# Side-chain changes in a minibinder against an RNase H domain

The target was the RNase H type-1 domain of the human endogenous retrovirus group K member 18 Pol protein.

Target sequence: LENALTVFTDGSSNGKVAYTGPKERVIKTPYQSAQRAELVAVITVLQDFDQPINIISDSAYVVQATRDVETALIKYSMDDQLNQLFNLLQQTVRKRNFPFYITHIRAHTNLPGPLTKANEQADLLVSSAFI

Starting binder sequence: QVIEIEGVQFFPLPLSHVPEAREILRRLVDRSNEAQKEPDLYRQRERLEAVGEDAAAEVRARFGDAQAERLRRKYREFFGLEPEAFEALLARAQ

Predicted starting complex, target first:
Amino acid sequence: LENALTVFTDGSSNGKVAYTGPKERVIKTPYQSAQRAELVAVITVLQDFDQPINIISDSAYVVQATRDVETALIKYSMDDQLNQLFNLLQQTVRKRNFPFYITHIRAHTNLPGPLTKANEQADLLVSSAFI
Amino acid sequence: QVIEIEGVQFFPLPLSHVPEAREILRRLVDRSNEAQKEPDLYRQRERLEAVGEDAAAEVRARFGDAQAERLRRKYREFFGLEPEAFEALLARAQ
């Protein structure tokens, strides 16, 4: 989205998630999966920003799920917590009053560039005891 | 093109990019989510079948038989509602 804020997300298997952009936030979660942590980070950004946003994530699967969730069929797993996270993503996307764009970038690349550096900043926030 | 994240599967439906179908698809998804809460696999299958047939009828009325049958087939395949797929699911649930 042109002229929208850009926010970078990072989730860690150590139970912390972060986003960086015009604001920064670090959250502790009970989840020990990097993909679940990234999902929480995306949900948190969608909830925290009541305005048009661009979201950059290093999880291709979370990006694709977020793009499709509004009208995609979901087949639940036996894991109630995970099922609840996807339900929350779906409701969060449906309830937004403003558009969003989400895309994928590979984390920890050696390519120079502002996007790689911003992603590394979000990763540093998650890795620290920063709150 | 089914997407799976740690055992949860997603399937973007036919017509997902057609604005006129949006409410039909939202209702289909919401009713499918509710049907999956049924703990009895036989009753769950019956509820999912009814949800899929209702959505196909709505699609048929607005978009014709070909689109309705495509949506119906993809829906039944995704949830494993055909007899052979359901028997396999029952065997795993023991």

All structures and effects on binding described here were inferred by computation, and none was observed in an experiment.

## 1. I3T + L13S

In the starting binder, I3 on the first strand lay against target Y61 and Q64, and loop residue L13 touched target L73. Changing both was predicted to be neutral, so the start remained the running best. T3 kept only the Y61 contact, while S13 formed a hydrogen bond to the backbone of target T71. That bond may have offset the lost nonpolar contact.

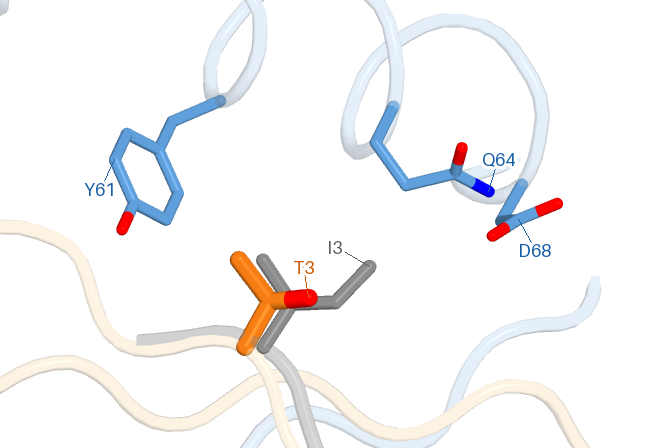
I3T beside target Y61, Q64 and D68, with the old side chain in gray, the new one in orange and target residues in blue. Throughout, dashed lines are the polar contacts of just the one model drawn; the text goes by what most predictions agree on, which may be fewer bonds.

## 2. I3F + E4V

This mutant changed binder I3 again, along with E4, which only grazed target Y61. The pair was predicted to be tolerated, without gain. F3 touched target Q64 but not Y61, and V4 stayed peripheral. Extra hydrophobic surface here apparently found little to cover.

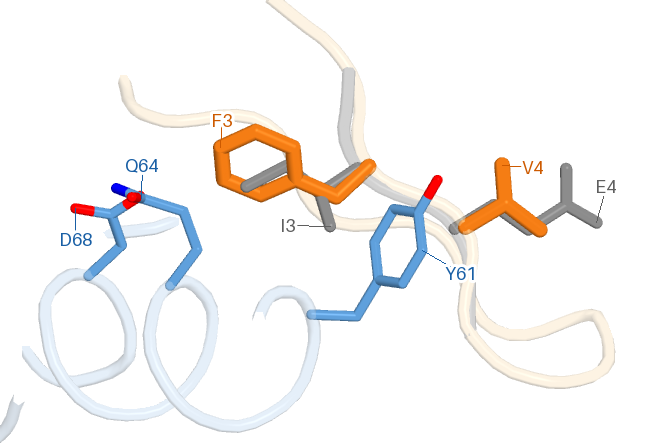
I3F + E4V with target Y61, Q64 and D68.

## 3. I3T + F11L

Binder F11, on the second strand, rested against target L73 and shared a backbone hydrogen bond with it, while I3 met target Y61 and Q64. The combination was predicted to be slightly advantageous, and both changes entered the running best.

L11 preserved both interactions, T3 touched Q64, and binder L28 now reached L73. Leucine seemed sufficient for this nonpolar contact, although neither change was tested alone.

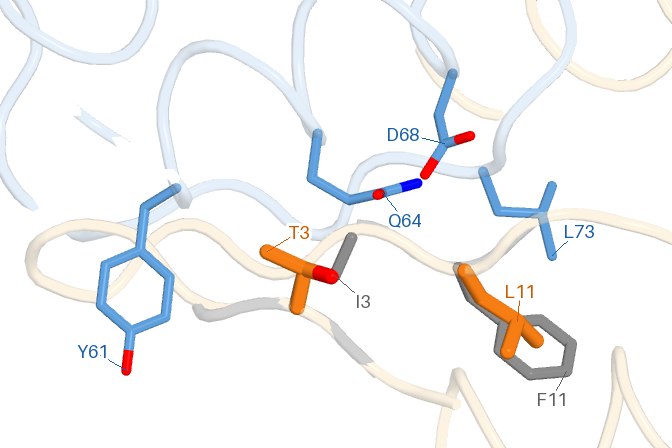
I3T + F11L with target Y61, Q64, D68 and L73.

## 4. E4Y + Y75I

Binder E4 had only a glancing contact with target Y61, whereas Y75, in the third helix, leaned on target L73. This mutant was predicted to be slightly deleterious and was set aside. Y4 merely brushed target Q35 and Y61, and I75 scarcely reached L73. Poorer coverage of L73 may have contributed, but its effect could not be separated from that of E4Y.

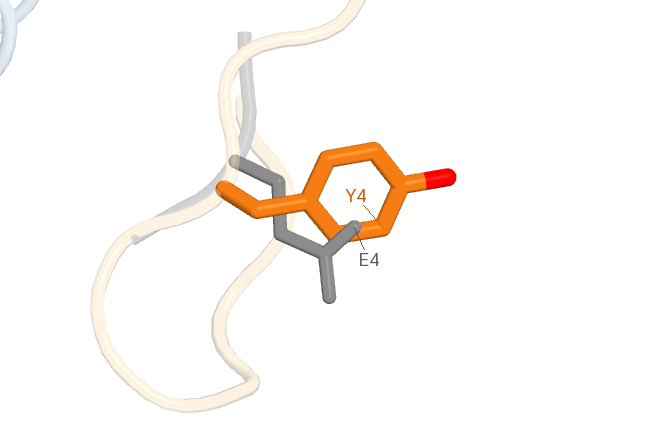
E4Y, with no target residue near enough to be drawn.

## 5. P12K + S16N

In the binder loop after the second strand, P12 contacted target D68 and S16 skimmed target T71. Replacing them was predicted to be neutral. Both new residues made much the same contacts as the old ones. Lysine can pair with aspartate, but K12 formed no salt bridge with D68, which may explain why the added charge brought nothing.

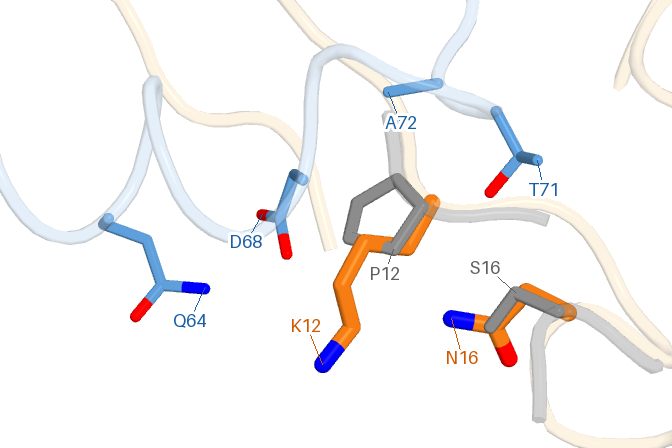
P12K + S16N with target Q64, D68, T71 and A72.

## 6. E6D + V8H

Binder E6, in the loop between the strands, made a hydrogen bond to target S33 and a salt bridge with target R36. V8, on the second strand, sat against target L82 and F86. The changes were predicted to be tolerated, leaving the running best as it was.

The shorter D6 lost both polar interactions, and H8 exchanged the hydrophobic contacts for a backbone hydrogen bond to target K75. New bonds from the backbone of binder Q1 and V2 to target Q35 may have compensated.

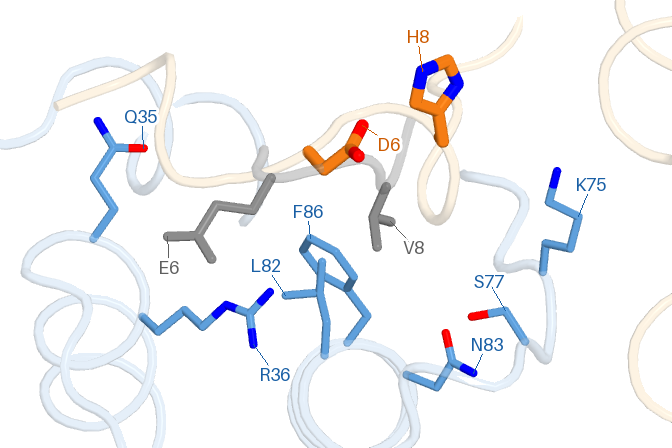
E6D + V8H with target Q35, R36, K75, S77, L82, N83 and F86.

## 7. S16Y + F79E

Binder S16 hardly met target T71, while F79, in the third helix, covered target L73 and K75. This pair was predicted to be severely damaging and was dropped. The binder could not be placed reliably on the target, so contacts offered no explanation. A charge replacing a nonpolar ring, a bulkier loop residue, or both could have been responsible.

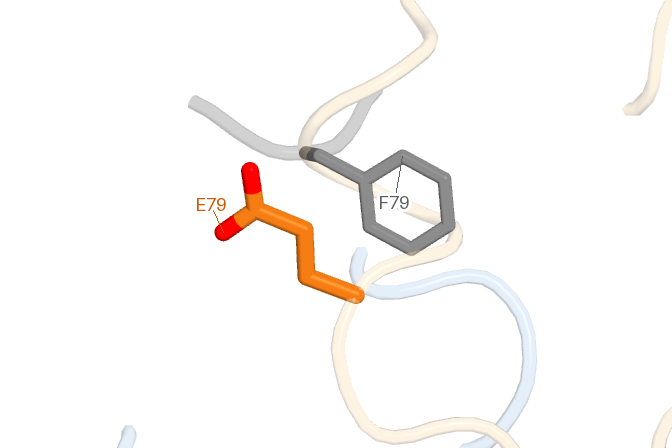
F79E, with the old binder superimposed on the new pose and no target residue close enough to draw.

## 8. N33F + F78H

N33, in the binder's first helix, formed hydrogen bonds to target Y76 and Q90. F78, in its third helix, lay along target L73, I74 and K75. The mutant was predicted to be deleterious and was not kept.

F33 touched target Y76 and N87, but a phenyl ring could not replace the amide's hydrogen bonds. H78 bonded to the backbone of L73 and K75 while losing I74. Either exchange might have caused the decline, as might the loss of the salt bridge between binder R26 and target E70.

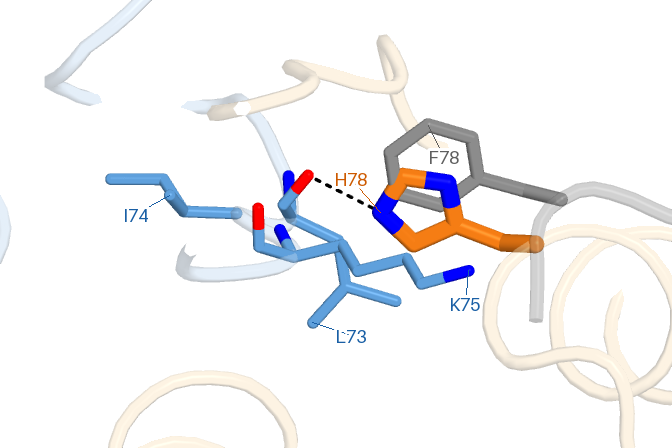
F78H with target L73, I74 and K75.

## 9. E6Q + Y75V

These changes removed the charge of binder E6, the partner of target S33 and R36, and the ring of binder Y75, which met target L73. The net effect was predicted to be neutral. Q6 turned to target Q35 and Y61, hydrogen bonding with the latter, and V75 fell almost out of reach of L73. Neither the salt bridge nor the ring appeared indispensable.

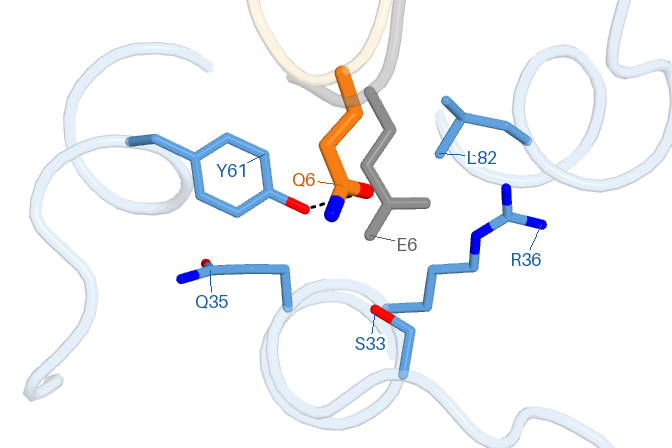
E6Q with target S33, Q35, R36, Y61 and L82.

## 10. V29W

V29, in the binder's first helix, nestled against target T71, A72 and L73. Tryptophan here was predicted to be damaging, and valine stayed. No dependable bound arrangement emerged. The large indole ring plausibly lacked room where the helix approached the target.

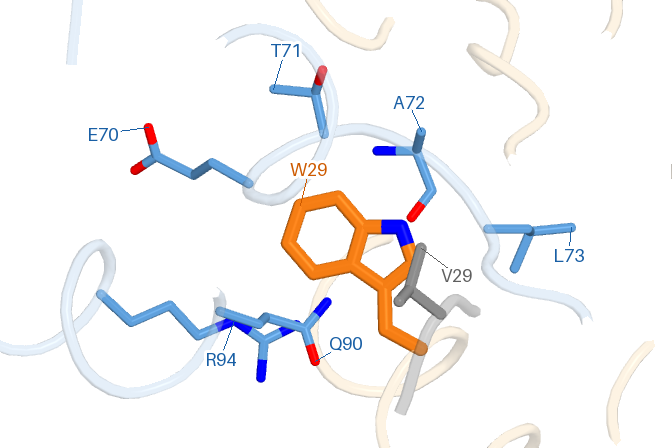
V29W with target E70, T71, A72, L73, Q90 and R94.

## 11. R22Q + V29Y

Binder R22 formed a salt bridge with target E70, two helical turns from where V29 met target T71 to L73. Changing both was predicted to be mildly deleterious, so neither change was retained.

Y29 kept valine's contacts and added a hydrogen bond to the T71 backbone. However, Q22 had no lasting partner, and binder R26 also lost its salt bridge to E70. Weaker charge pairing may have outweighed the new bond.

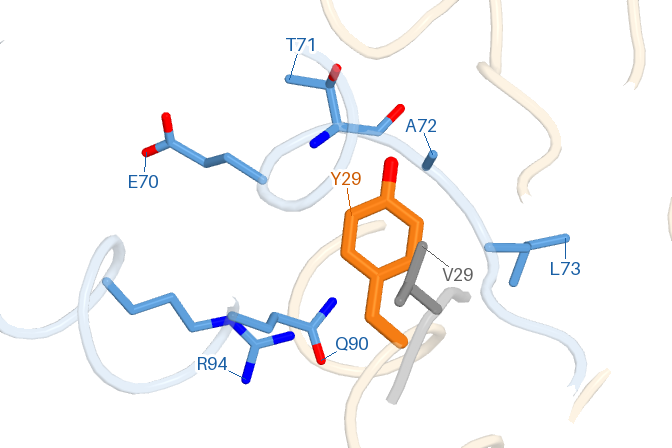
V29Y with target E70, T71, A72, L73, Q90 and R94.

## 12. S16R + V29S

Binder S16 lay at the fringe of target T71, and V29 made nonpolar contact with target T71, A72 and L73. This mutant was predicted to be beneficial, and both changes were carried into the running best.

R16 remained marginal, but S29 formed hydrogen bonds to the A72 backbone and to target Q90. A small hydroxyl-bearing side chain probably suited this close approach to polar groups. The contacts pointed to V29S, although a contribution from S16R could not be excluded.

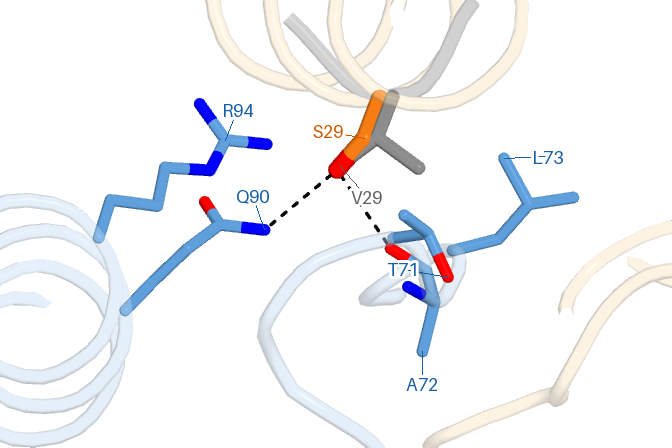
V29S with target T71, A72, L73, Q90 and R94.

## 13. V8H + L89E

Binder V8 touched target L82 and F86, while L89, in the fourth helix, had no consistent target contact. The pair was predicted to be neutral and was not adopted.

H8 kept those neighbors and gained hydrogen bonds to target S77 and N83, and E89 formed a salt bridge with target K75. Polar groups must give up water to pair, which may be why the added interactions yielded no net benefit.

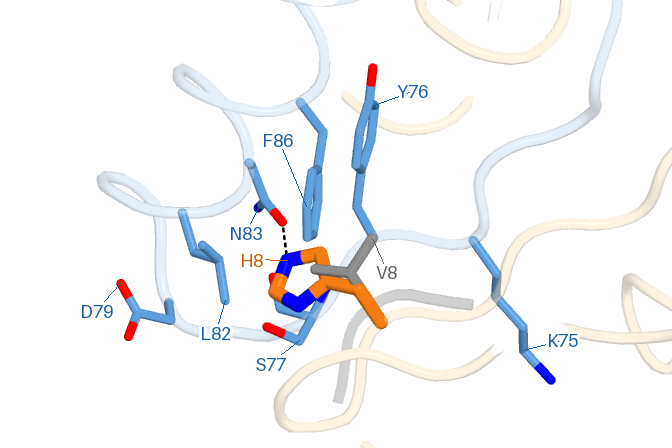
V8H with target K75, Y76, S77, D79, L82, N83 and F86.

## 14. V8F + S29I

Here binder V8, beside target L82 and F86, was changed together with S29, the hydrogen-bond partner of target A72 and Q90. The result was predicted to be damaging, and the running best stood.

F8 spread onto target I74, K75 and N83 as well. I29 touched target T71 and A72 without serine's hydrogen bonds, and binder R26 lost its salt bridge to target E70. This fitted a preference for a small polar residue at position 29, though crowding by F8 was also possible.

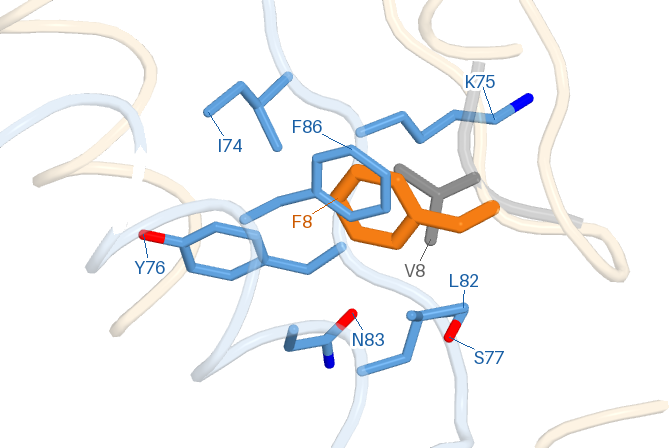
V8F with target I74, K75, Y76, S77, L82, N83 and F86.

## 15. I5F + F79Y

I5, on the binder's first strand, sat among target Q35, Y61, V62 and F86, and binder F79 rested on target L73 and K75. Together the replacements were predicted to be tolerated, with no improvement. F5 additionally reached target L82, and Y79 added a hydrogen bond to the backbone of target I74. Both preserved the existing contacts, which probably mattered more than extending them.

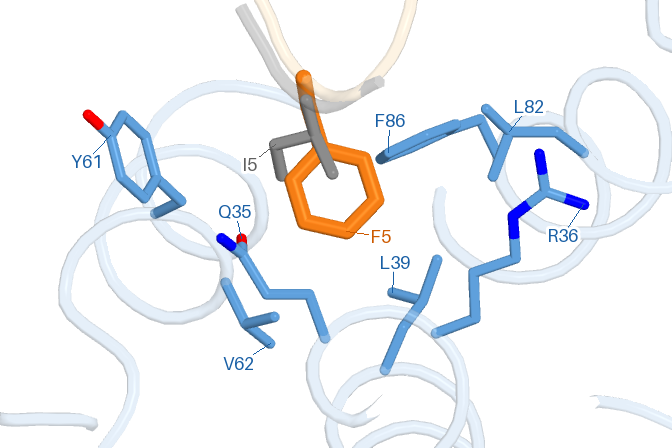
I5F with target Q35, R36, L39, Y61, V62, L82 and F86.

## 16. F10V

From the binder's second strand, F10 reached target A65, I74 and F86. Valine was predicted to be advantageous and joined the running best. V10 retained only F86, so the contacts did not explain the gain. Perhaps valine, which favors strand conformations, supported the neighboring backbone pairing, or its smaller size relieved crowding.

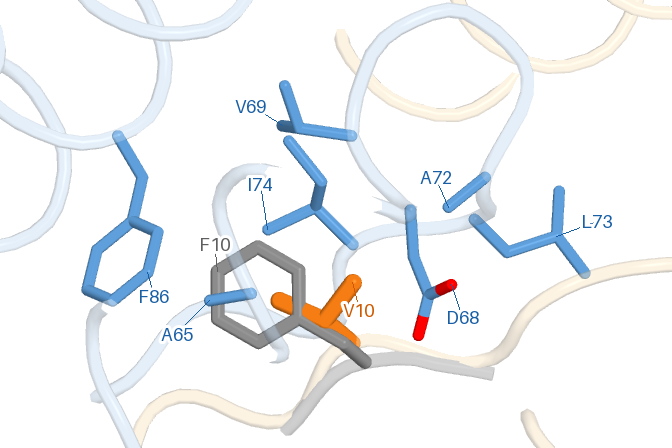
F10V with target A65, D68, V69, A72, L73, I74 and F86.

## 17. Q9N

Binder Q9, also on the second strand, paired its backbone with that of target K75. Shortening its side chain by one methylene group was predicted to be strongly deleterious, and glutamine was kept.

The binder shifted: N9 bonded to target T71 and the backbone of target D68 and A72, while binder I5 left target Y61 and V62. Asparagine is less suited to strands and readily bonds to backbone groups, so it may have unsettled the original pairing.

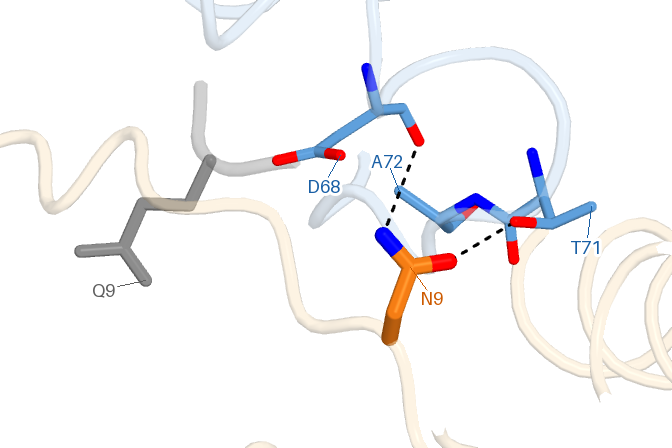
Q9N with target D68, T71 and A72, the old binder superimposed on the new pose.

## 18. F79E

The ring of binder F79, lying over target L73 and K75, was now replaced alone. The change was predicted to be slightly damaging and was discarded. E79 found no stable partner despite the nearby lysine, suggesting that this site favored nonpolar contact over opposite charge. The much larger penalty in mutant 7 may therefore have involved S16Y, although the rest of the binder had also changed since then.

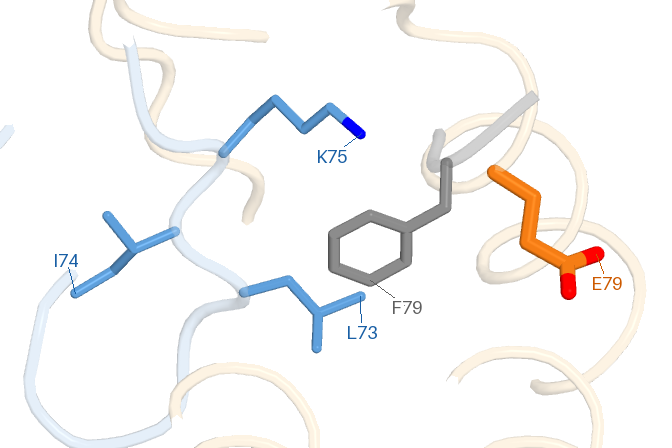
F79E with target L73, I74 and K75.

## 19. T3I + E6G

Binder T3 now touched target Y61, and E6 still engaged target S33 and R36. This mutant was predicted to be neutral, leaving the running best unchanged. I3 contacted target Y61, Q64 and A65, while G6 gave up the polar interactions. The effects may have cancelled, but earlier mutants suggested that both positions were simply permissive.

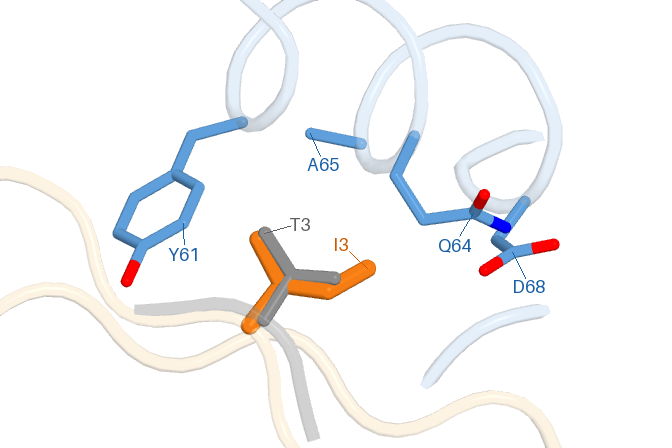
T3I with target Y61, Q64, A65 and D68.

## What the target wanted from a binder

The overall best was mutant 16, carrying I3T + F10V + F11L + S16R + V29S. Together these changes were predicted to be highly beneficial relative to the start, and the interface was modelled with confidence.

Final binder sequence: QVTEIEGVQVLPLPLRHVPEAREILRRLSDRSNEAQKEPDLYRQRERLEAVGEDAAAEVRARFGDAQAERLRRKYREFFGLEPEAFEALLARAQ

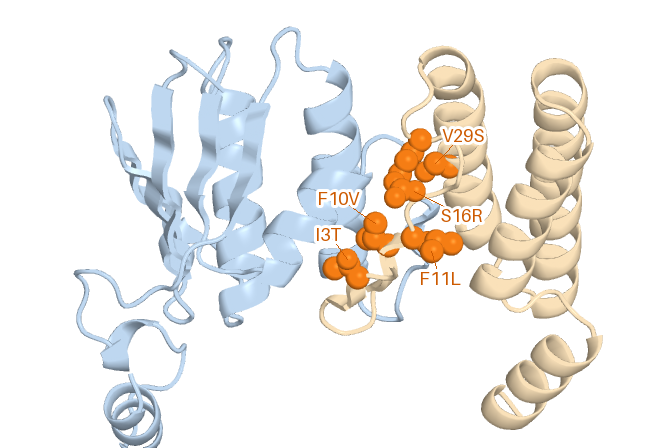
The final complex, with the target in pale blue, the binder in pale orange and side chains differing from the start as orange spheres.

The predictions favored a binder strand paired with the target's L73 to K75 strand through the backbones of binder Q9 and L11, with a compact valine between them at position 10. Nonpolar binder residues I5, V8 and V10 gathered around target F86, while binder L11, L13, L28, Y75, F78 and F79 surrounded target L73. An aromatic ring suited binder position 79, and the best design also kept one at 78.

Along the binder's first helix, the predictions leaned toward polar partners: a small serine at 29 for target A72 and Q90, and amides at 33 and 36 for the region around target Y76. Binder R22 and R26 paired with target E70, and binder D30 with target R94. Support for these roles came mostly from paired changes or from modelled contacts alone.

Binder positions 3 and 6 accepted varied side chains, and added contacts at 5 and 8 brought no evident gain. The predictions disfavored asparagine at 9, tryptophan at 29 and glutamate at 79. With less certainty about the individual cause, they also disfavored other bulky residues at 29 and the combinations N33F + F78H and S16Y + F79E.